Student: The target is a TetR family transcriptional regulator from Actinomycetes: MPKISAATVAEHRAAQRRALLDAALELLAEKPEQAPSLGDVARRAGLARSSVYNYFDSRDDLLHAVVVDMFPRWNTRVVEAMEKVSDPTERVLTYIDVNLQLVAEGEHAIVGALAAFTPQAFSDESMHAMHQDLVLPLVESLRALGVADPELDAELVTALVHKGTELIEAGRGLDDVRASIRRILTTALS

The starting design is a minibinder: SNQEEIRERLHELIRELAQMKLSGKATKEEKRKVFNELKRLAKKSKYPKPISFFLEMFMKPKV

A model of the two together, with the target as the first chain:
């Protein structure tokens, strides 16, 4: 019989907690106007309803955990894509491209629903940490380009992502918006 | 502390704007007024840049 280690138990618990968070996100994406119940989340995750209370005390506890989980996952997708690119100009463009891809995938609507259901999960410390994790790789790429003020330029790139988000949500095509931004910045960053 | 009061007020306004967007009943101007107050208070926060980023990326009312 295999021995169960503390690390193996921890890995199993993390996987089940992940499944519950992913189920909650799926339910929110399907019906953003409704906060999912713990029973619905357990059922979607393929777990018994009683098992969910091993991980979360209430629906509000689950939704708070979804907020705390969602922003690092956003950052991970951006960072992993940037890590595949060595050229600093292309890393800045990749940062923009992936952020806009995530907007087009509907992550923006989920944040709106979470803000309505659990606004206290959007704490100042949580927001600060998430911003640092998202912005740091962008600043590092701009610094590698040798620009005079990488932090200022990162704020301007962030403003381009904001404007691109507005355009996509107003119905402009993702590919058209990304192509236009790439064209403008390729001249400025080269 | 003053920062805790700002944080609590930000949370109230975040909830208000999100509820207005989800209900679909608020006018564009009403949503804009709440959004602008959020932006004003965010600048007074301990972490104004992260909160401003969040507001622009996730809470900005559609035109």
């Amino acid at each position: 019989m295999p021995k169960i280690s503390a690390a193996t138990v921890a890995e199993h618990r993390a996987a089940q907690r992940r499944a519950l968070l992913d189920a909650a996100l799926e339910l929110l994406a399907e019906k953003p106007e409704q906060a999912p119940s713990l029973g619905d989340v357990a059922r979607r995750a393929g777990l018994a309803r009683s098992s969910v209370y091993n991980y979360f005390d209430s629906r509000d506890d689950l939704l708070h955990a979804v907020v705390v989980d969602m922003f690092p996952r956003w950052n991970t997708r951006v960072v992993e894509a940037m890590e595949k690119v060595s050229d600093p100009t292309e890393r800045v463009l990749t940062y923009i491209d992936v952020n806009l891809q995530l907007v087009a995938e509907g992550e923006h609507a989920i944040v709106g629903a979470l803000a309505a259901f659990t606004p206290q999960a959007f704490s100042d410390e949580s927001m600060h940490a998430m911003h640092q994790d998202l912005v740091l790789p962008l600043v590092e790429s701009l610094r590698a380009l040798g620009v005079a003020d990488p932090e200022l330029d990162a704020e301007l790139v962030t403003a381009l992502v904001h404007k691109g988000t507005e355009l996509i949500e107003a119905g402009r095509g993702l590919d058209d918006v990304r192509a236009s931004i790439r064209r403008i910045l390729t001249t400025a960053l080269s | 502390s003053n920062q805790e009061e700002i944080r609590e007020r930000l949370h109230e306004l975040i909830r208000e704007l999100a509820q207005m967007k989800l209900s679909g009943k608020a006018t564009k101007e009403e949503k804009r007024k709440v959004f602008n107050e959020l932006k004003r208070l965010a600048k007074k926060s301990k972490y104004p840049k992260p909160i401003s980023f969040f507001l622009e990326m996730f809470m900005k009312p559609k035109v």

Tutor: All structures and binding effects here are predicted by computation rather than measured in a laboratory.

Student: Binder residue I51, in helix 3, only grazes the target's D124. Is I to N at position 51 tolerated without loss of affinity?

Tutor: No, predicted affinity falls, and the starting design remains the baseline. The mutant has no reliable pose. So light a contact explains little, though asparagine generally suits helices poorly.

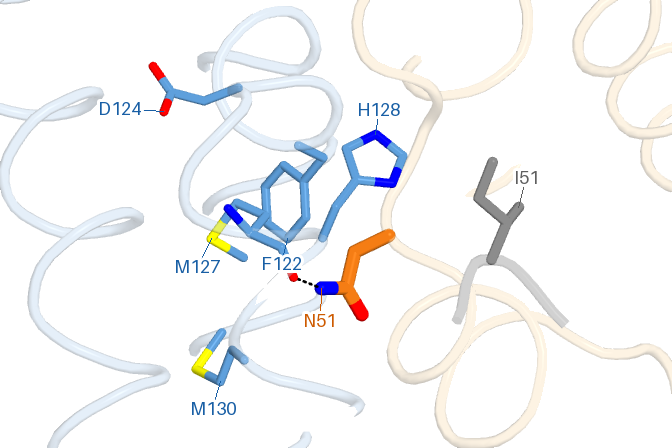
I to N at position 51 near D124 and M127, with the old side chain gray, the new one orange and target residues blue. Here and below, any dashes link polar atoms that lie close in one sampled model; the text counts only contacts that most of the models share.

Student: The binder's F58, also in helix 3, rests against the target's F71, W74, H108 and V111, and its backbone hydrogen bonds to H108. Weaker or stronger with F to I at position 58?

Tutor: Much weaker in the prediction, with no dependable placement. Isoleucine is hydrophobic too, but its short, branched shape probably cannot replace a flat ring among these aromatic neighbors.

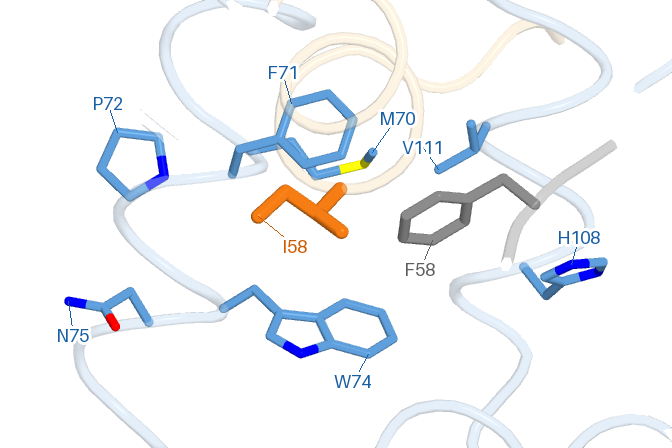
F to I at position 58, overlaid on the earlier pose, with target residues F71, W74 and H108.

Student: Next door, M57 touches the target's W74, V161 and H162, with its own backbone hydrogen bond to H108. Does M to S at position 57 strengthen binding?

Tutor: No, predicted binding gets far weaker, and the pose is uncertain. Small, polar serine would likely leave a largely hydrophobic pocket unfilled.

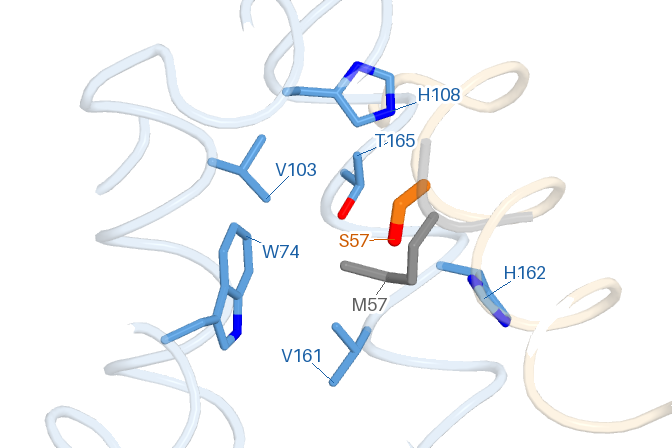
M to S at position 57, overlaid on the earlier pose, with target residues W74, V161 and H162.

Student: Does a longer side chain in that pocket, M to K at position 57, enhance binding?

Tutor: No, it sharply reduces computed binding, again without a trustworthy pose. Lysine has methionine's reach, but burying its charge beside the target's W74 and V161 is probably costly.

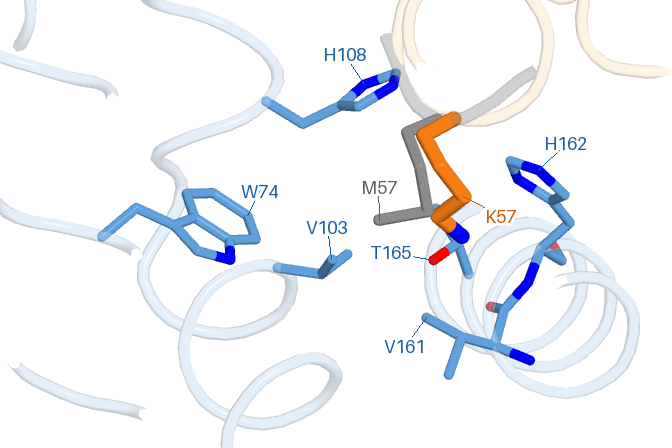
M to K at position 57, overlaid on the earlier pose, with target residues W74, H108 and V161.

Student: The binder's E56, in helix 3, leans on the target's H162. What's the binding outcome of E to R at position 56?

Tutor: A large predicted reduction. The complex is too uncertain to read contacts from, but a positive charge may suit this histidine's surroundings less well than a negative one.

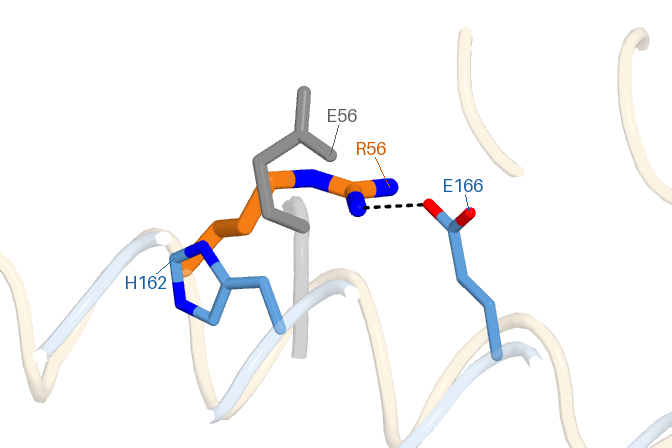
E to R at position 56, with target residues H162 and E166.

Student: F53, a helical turn earlier, meets the target's H131, L134 and T158. How would you classify the effect of F to Y at position 53 on binding?

Tutor: Essentially unchanged in the prediction, so the baseline stays. Tyrosine keeps H131 and T158 and trades L134 for H162. The ring seems to do similar work, with no net benefit from the hydroxyl.

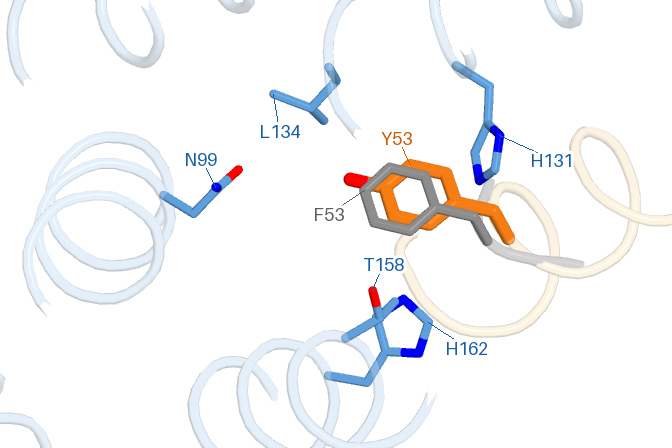
F to Y at position 53, with target residues H131, L134, T158 and H162.

Student: Back at the binder's F58, beside the target's F71 and W74, is F to L at position 58 tolerated?

Tutor: No, much of the predicted affinity is lost, and no clear pose emerges. Leucine branches differently from isoleucine yet also fares badly, suggesting that hydrophobicity without the ring is insufficient.

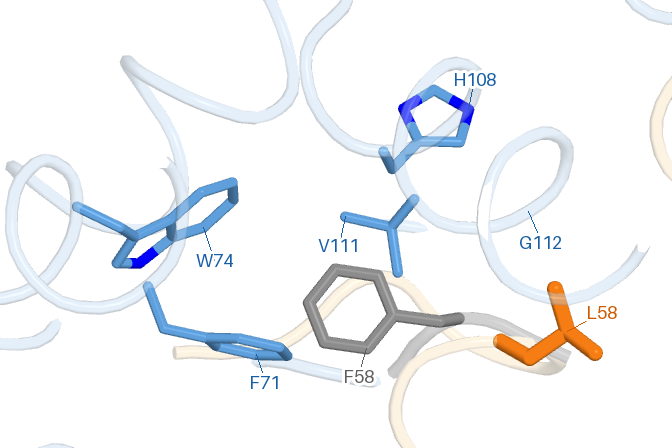
F to L at position 58, with target residues F71, W74 and V111.

Student: S45, in a binder loop, hydrogen bonds to the target's D124. Weaker or stronger with S to N at position 45?

Tutor: Far weaker, as modelled, and the placement is unreliable. Asparagine can donate hydrogen bonds too, but its larger size may upset the geometry of the bond or the loop.

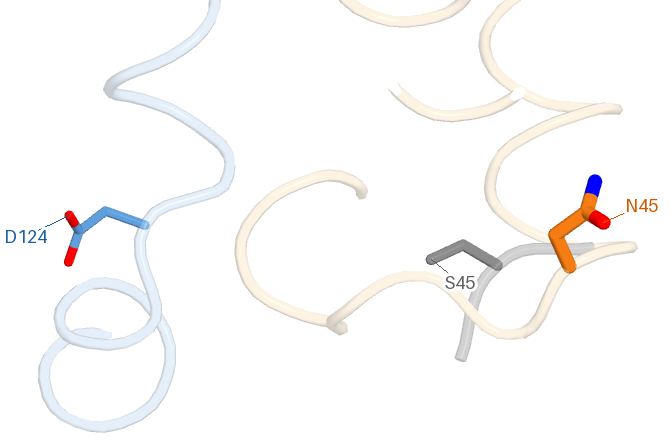
S to N at position 45, with target residue D124.

Student: Does putting a ring where the binder's E56 meets the target's H162, E to Y at position 56, strengthen binding?

Tutor: No, predicted binding gets weaker, though less drastically than with arginine. The pose is doubtful, so nothing shows the rings stacking. Both replacements remove a negative charge, which may matter.

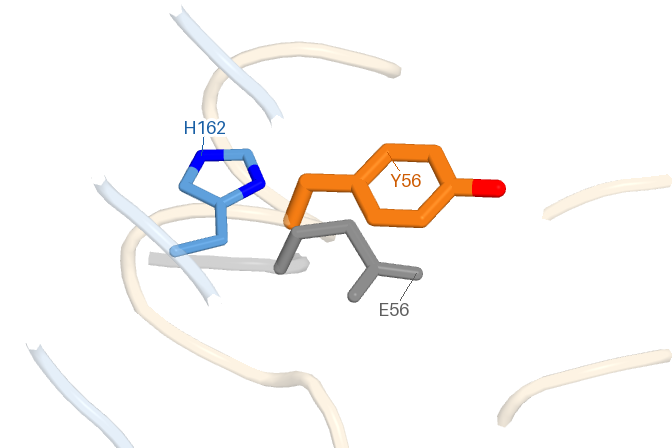
E to Y at position 56, with target residue H162.

Student: The binder's K49, in helix 3, forms a salt bridge with the target's E155. Does K to D at position 49 enhance binding?

Tutor: No, it greatly reduces predicted binding and leaves the pose unresolved. Reversing the charge presumably turns attraction to E155 into repulsion.

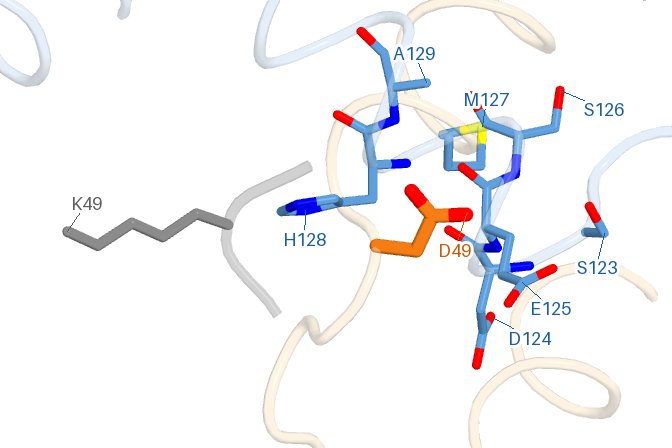
K to D at position 49, overlaid on the earlier pose, with target residues D124, E125 and H128.

Student: What's the outcome of a hydrophobic residue at that contact with the target's H162, E to I at position 56?

Tutor: A steep reduction in computed binding, with no credible pose. Positive, aromatic and aliphatic replacements all do worse, so glutamate's charge may be useful, though its lone contact doesn't establish why.

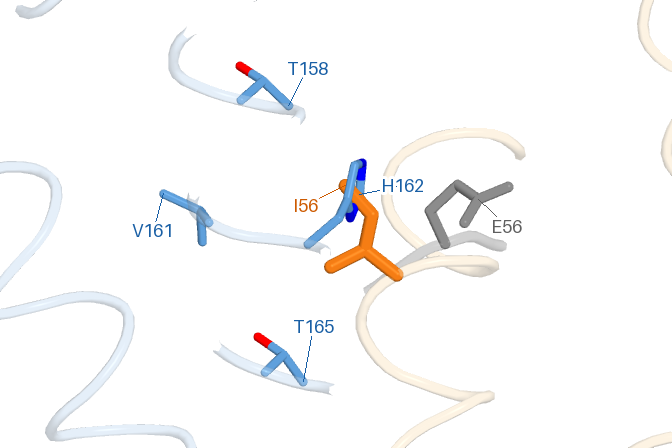
E to I at position 56, overlaid on the earlier pose, with target residues T158, V161 and H162.

Student: The binder's F58 sits among the target's F71, W74, H108 and V111. Is binding increased, decreased or unchanged by F to R at position 58?

Tutor: Greatly decreased, by prediction, and the binder cannot be placed with confidence. Arginine has a flat tip, but it likely brings charge into a site that prefers a nonpolar ring.

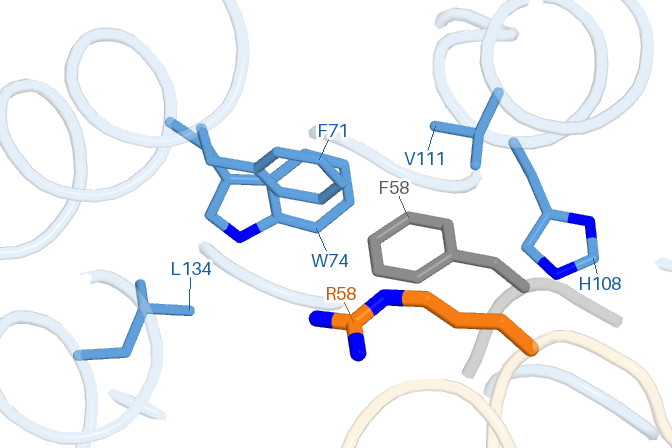
F to R at position 58, overlaid on the earlier pose, with target residues F71, W74 and V111.

Student: The binder's M57 still lies against the target's W74, V161 and H162. Is M to F at position 57 tolerated without loss of affinity?

Tutor: Yes, and predicted affinity even improves greatly, making this mutant the baseline. F57 keeps those contacts and the backbone bond to H108, while adding packing against V103, H108 and T165. Elsewhere, the binder's K46 gains a salt bridge to the target's E125. A broad, uncharged ring probably fills the pocket better than methionine, consistent with the losses for serine and lysine.

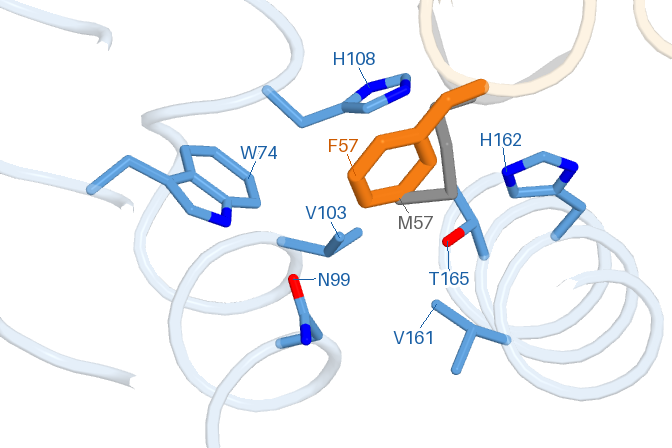
M to F at position 57, with target residues W74, V103, H108, V161, H162 and T165.

Student: In this baseline, F58 contacts the target's F71, W74, H108, V111 and M130. Weaker or stronger with F to W at position 58?

Tutor: Weaker in the prediction, so F58 stays. Tryptophan keeps those partners except F71. The binder's F57 loses V103 and T165, and F53 loses H162, although F53 gains M130 and K62 forms a salt bridge with E169. The larger ring appears to nudge its neighbor out of a snug fit.

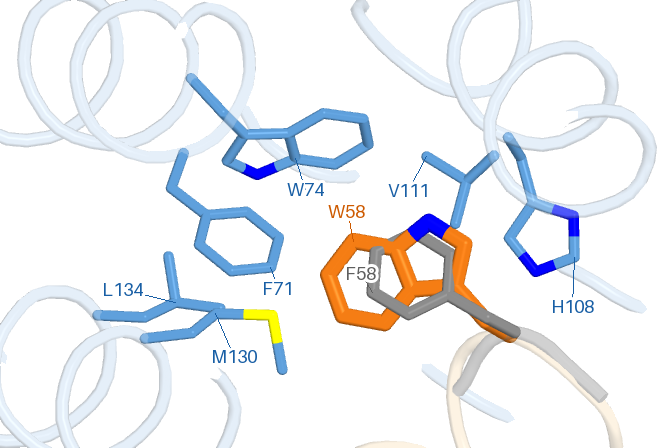
F to W at position 58, with target residues F71, W74, H108 and M130.

Student: The baseline's F53 touches the target's H131, L134, T158 and H162. Does F to W at position 53 strengthen binding?

Tutor: Yes, it strengthens predicted binding, and this mutant, which retains F57, becomes the baseline. W53 keeps H131 and L134, reaches M130, and leaves T158 and H162. The binder's E56 also loses H162, and F58 loses F71, so the gain is not simply more contacts. The broad indole may cover the hydrophobic M130 and L134 better than phenylalanine or tyrosine does.

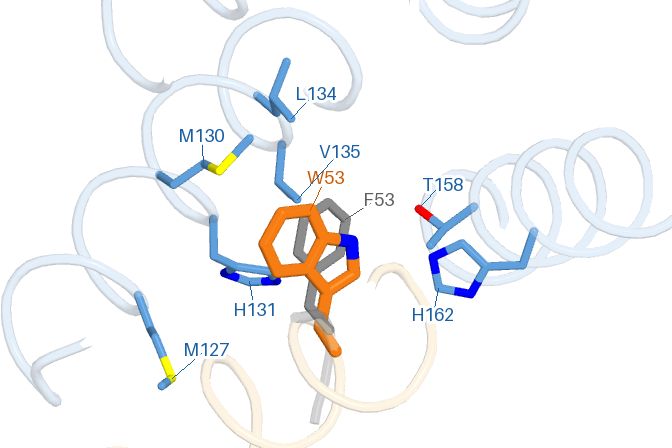
F to W at position 53, with target residues M130, H131 and L134.

Student: K60, in the binder's tail after helix 3, forms a salt bridge with the target's E166. Does K to H at position 60 enhance binding?

Tutor: No, predicted binding drops heavily, no convincing pose remains, and K60 is kept. Histidine is shorter and mostly neutral, so it probably cannot sustain that bridge.

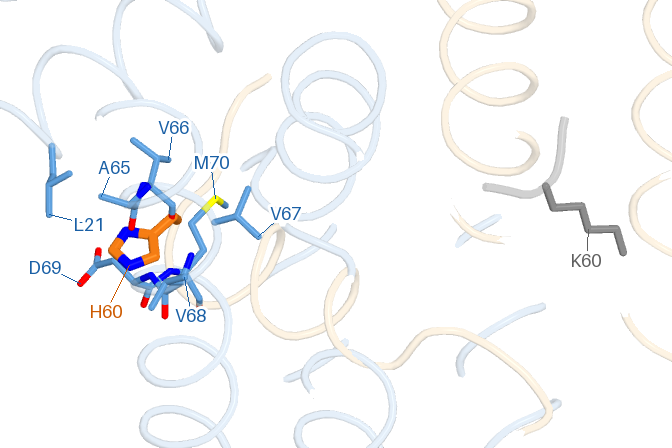
K to H at position 60, overlaid on the earlier pose, with target residues V66 to M70.

Student: Which design is best overall?

Tutor: The one combining M to F at position 57 with F to W at position 53. It has a confidently modelled interface and is predicted to bind far better than the start: SNQEEIRERLHELIRELAQMKLSGKATKEEKRKVFNELKRLAKKSKYPKPISWFLEFFMKPKV

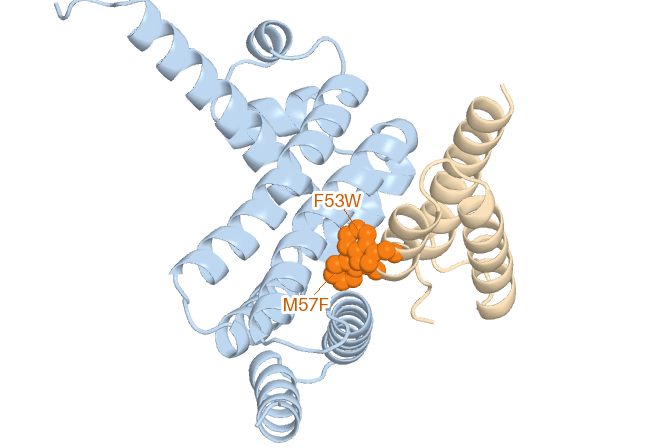
The whole final complex, with the target pale blue, the binder pale orange and the side chains that differ from the start as orange spheres.

Student: What does this target want from a binder?

Tutor: The predictions favor an aromatic cluster on the binder's helix 3, with each ring sized to its site. W53 covers the target's M130, H131 and L134. F57 fills the pocket around W74, V103 and V161, and F58 lies against W74, H108, V111 and M130. The unedited F54 meets F71, V111, F122 and M127, while helix 1 rests along A115, A116 and P119.

Around that core, the models favor positive binder residues facing target acids: R7 with D124, K46 with E125, K60 with E166 and K62 with E169. Of these, only K60 is tested by an edit. They also favor keeping S45, K49, I51 and E56, although the starting contacts of S45, K49 and E56 are absent from the final model.

They disfavor small polar or positively charged residues at 57, aliphatic, positively charged or oversized ones at 58, and charge reversal at 49 or 56.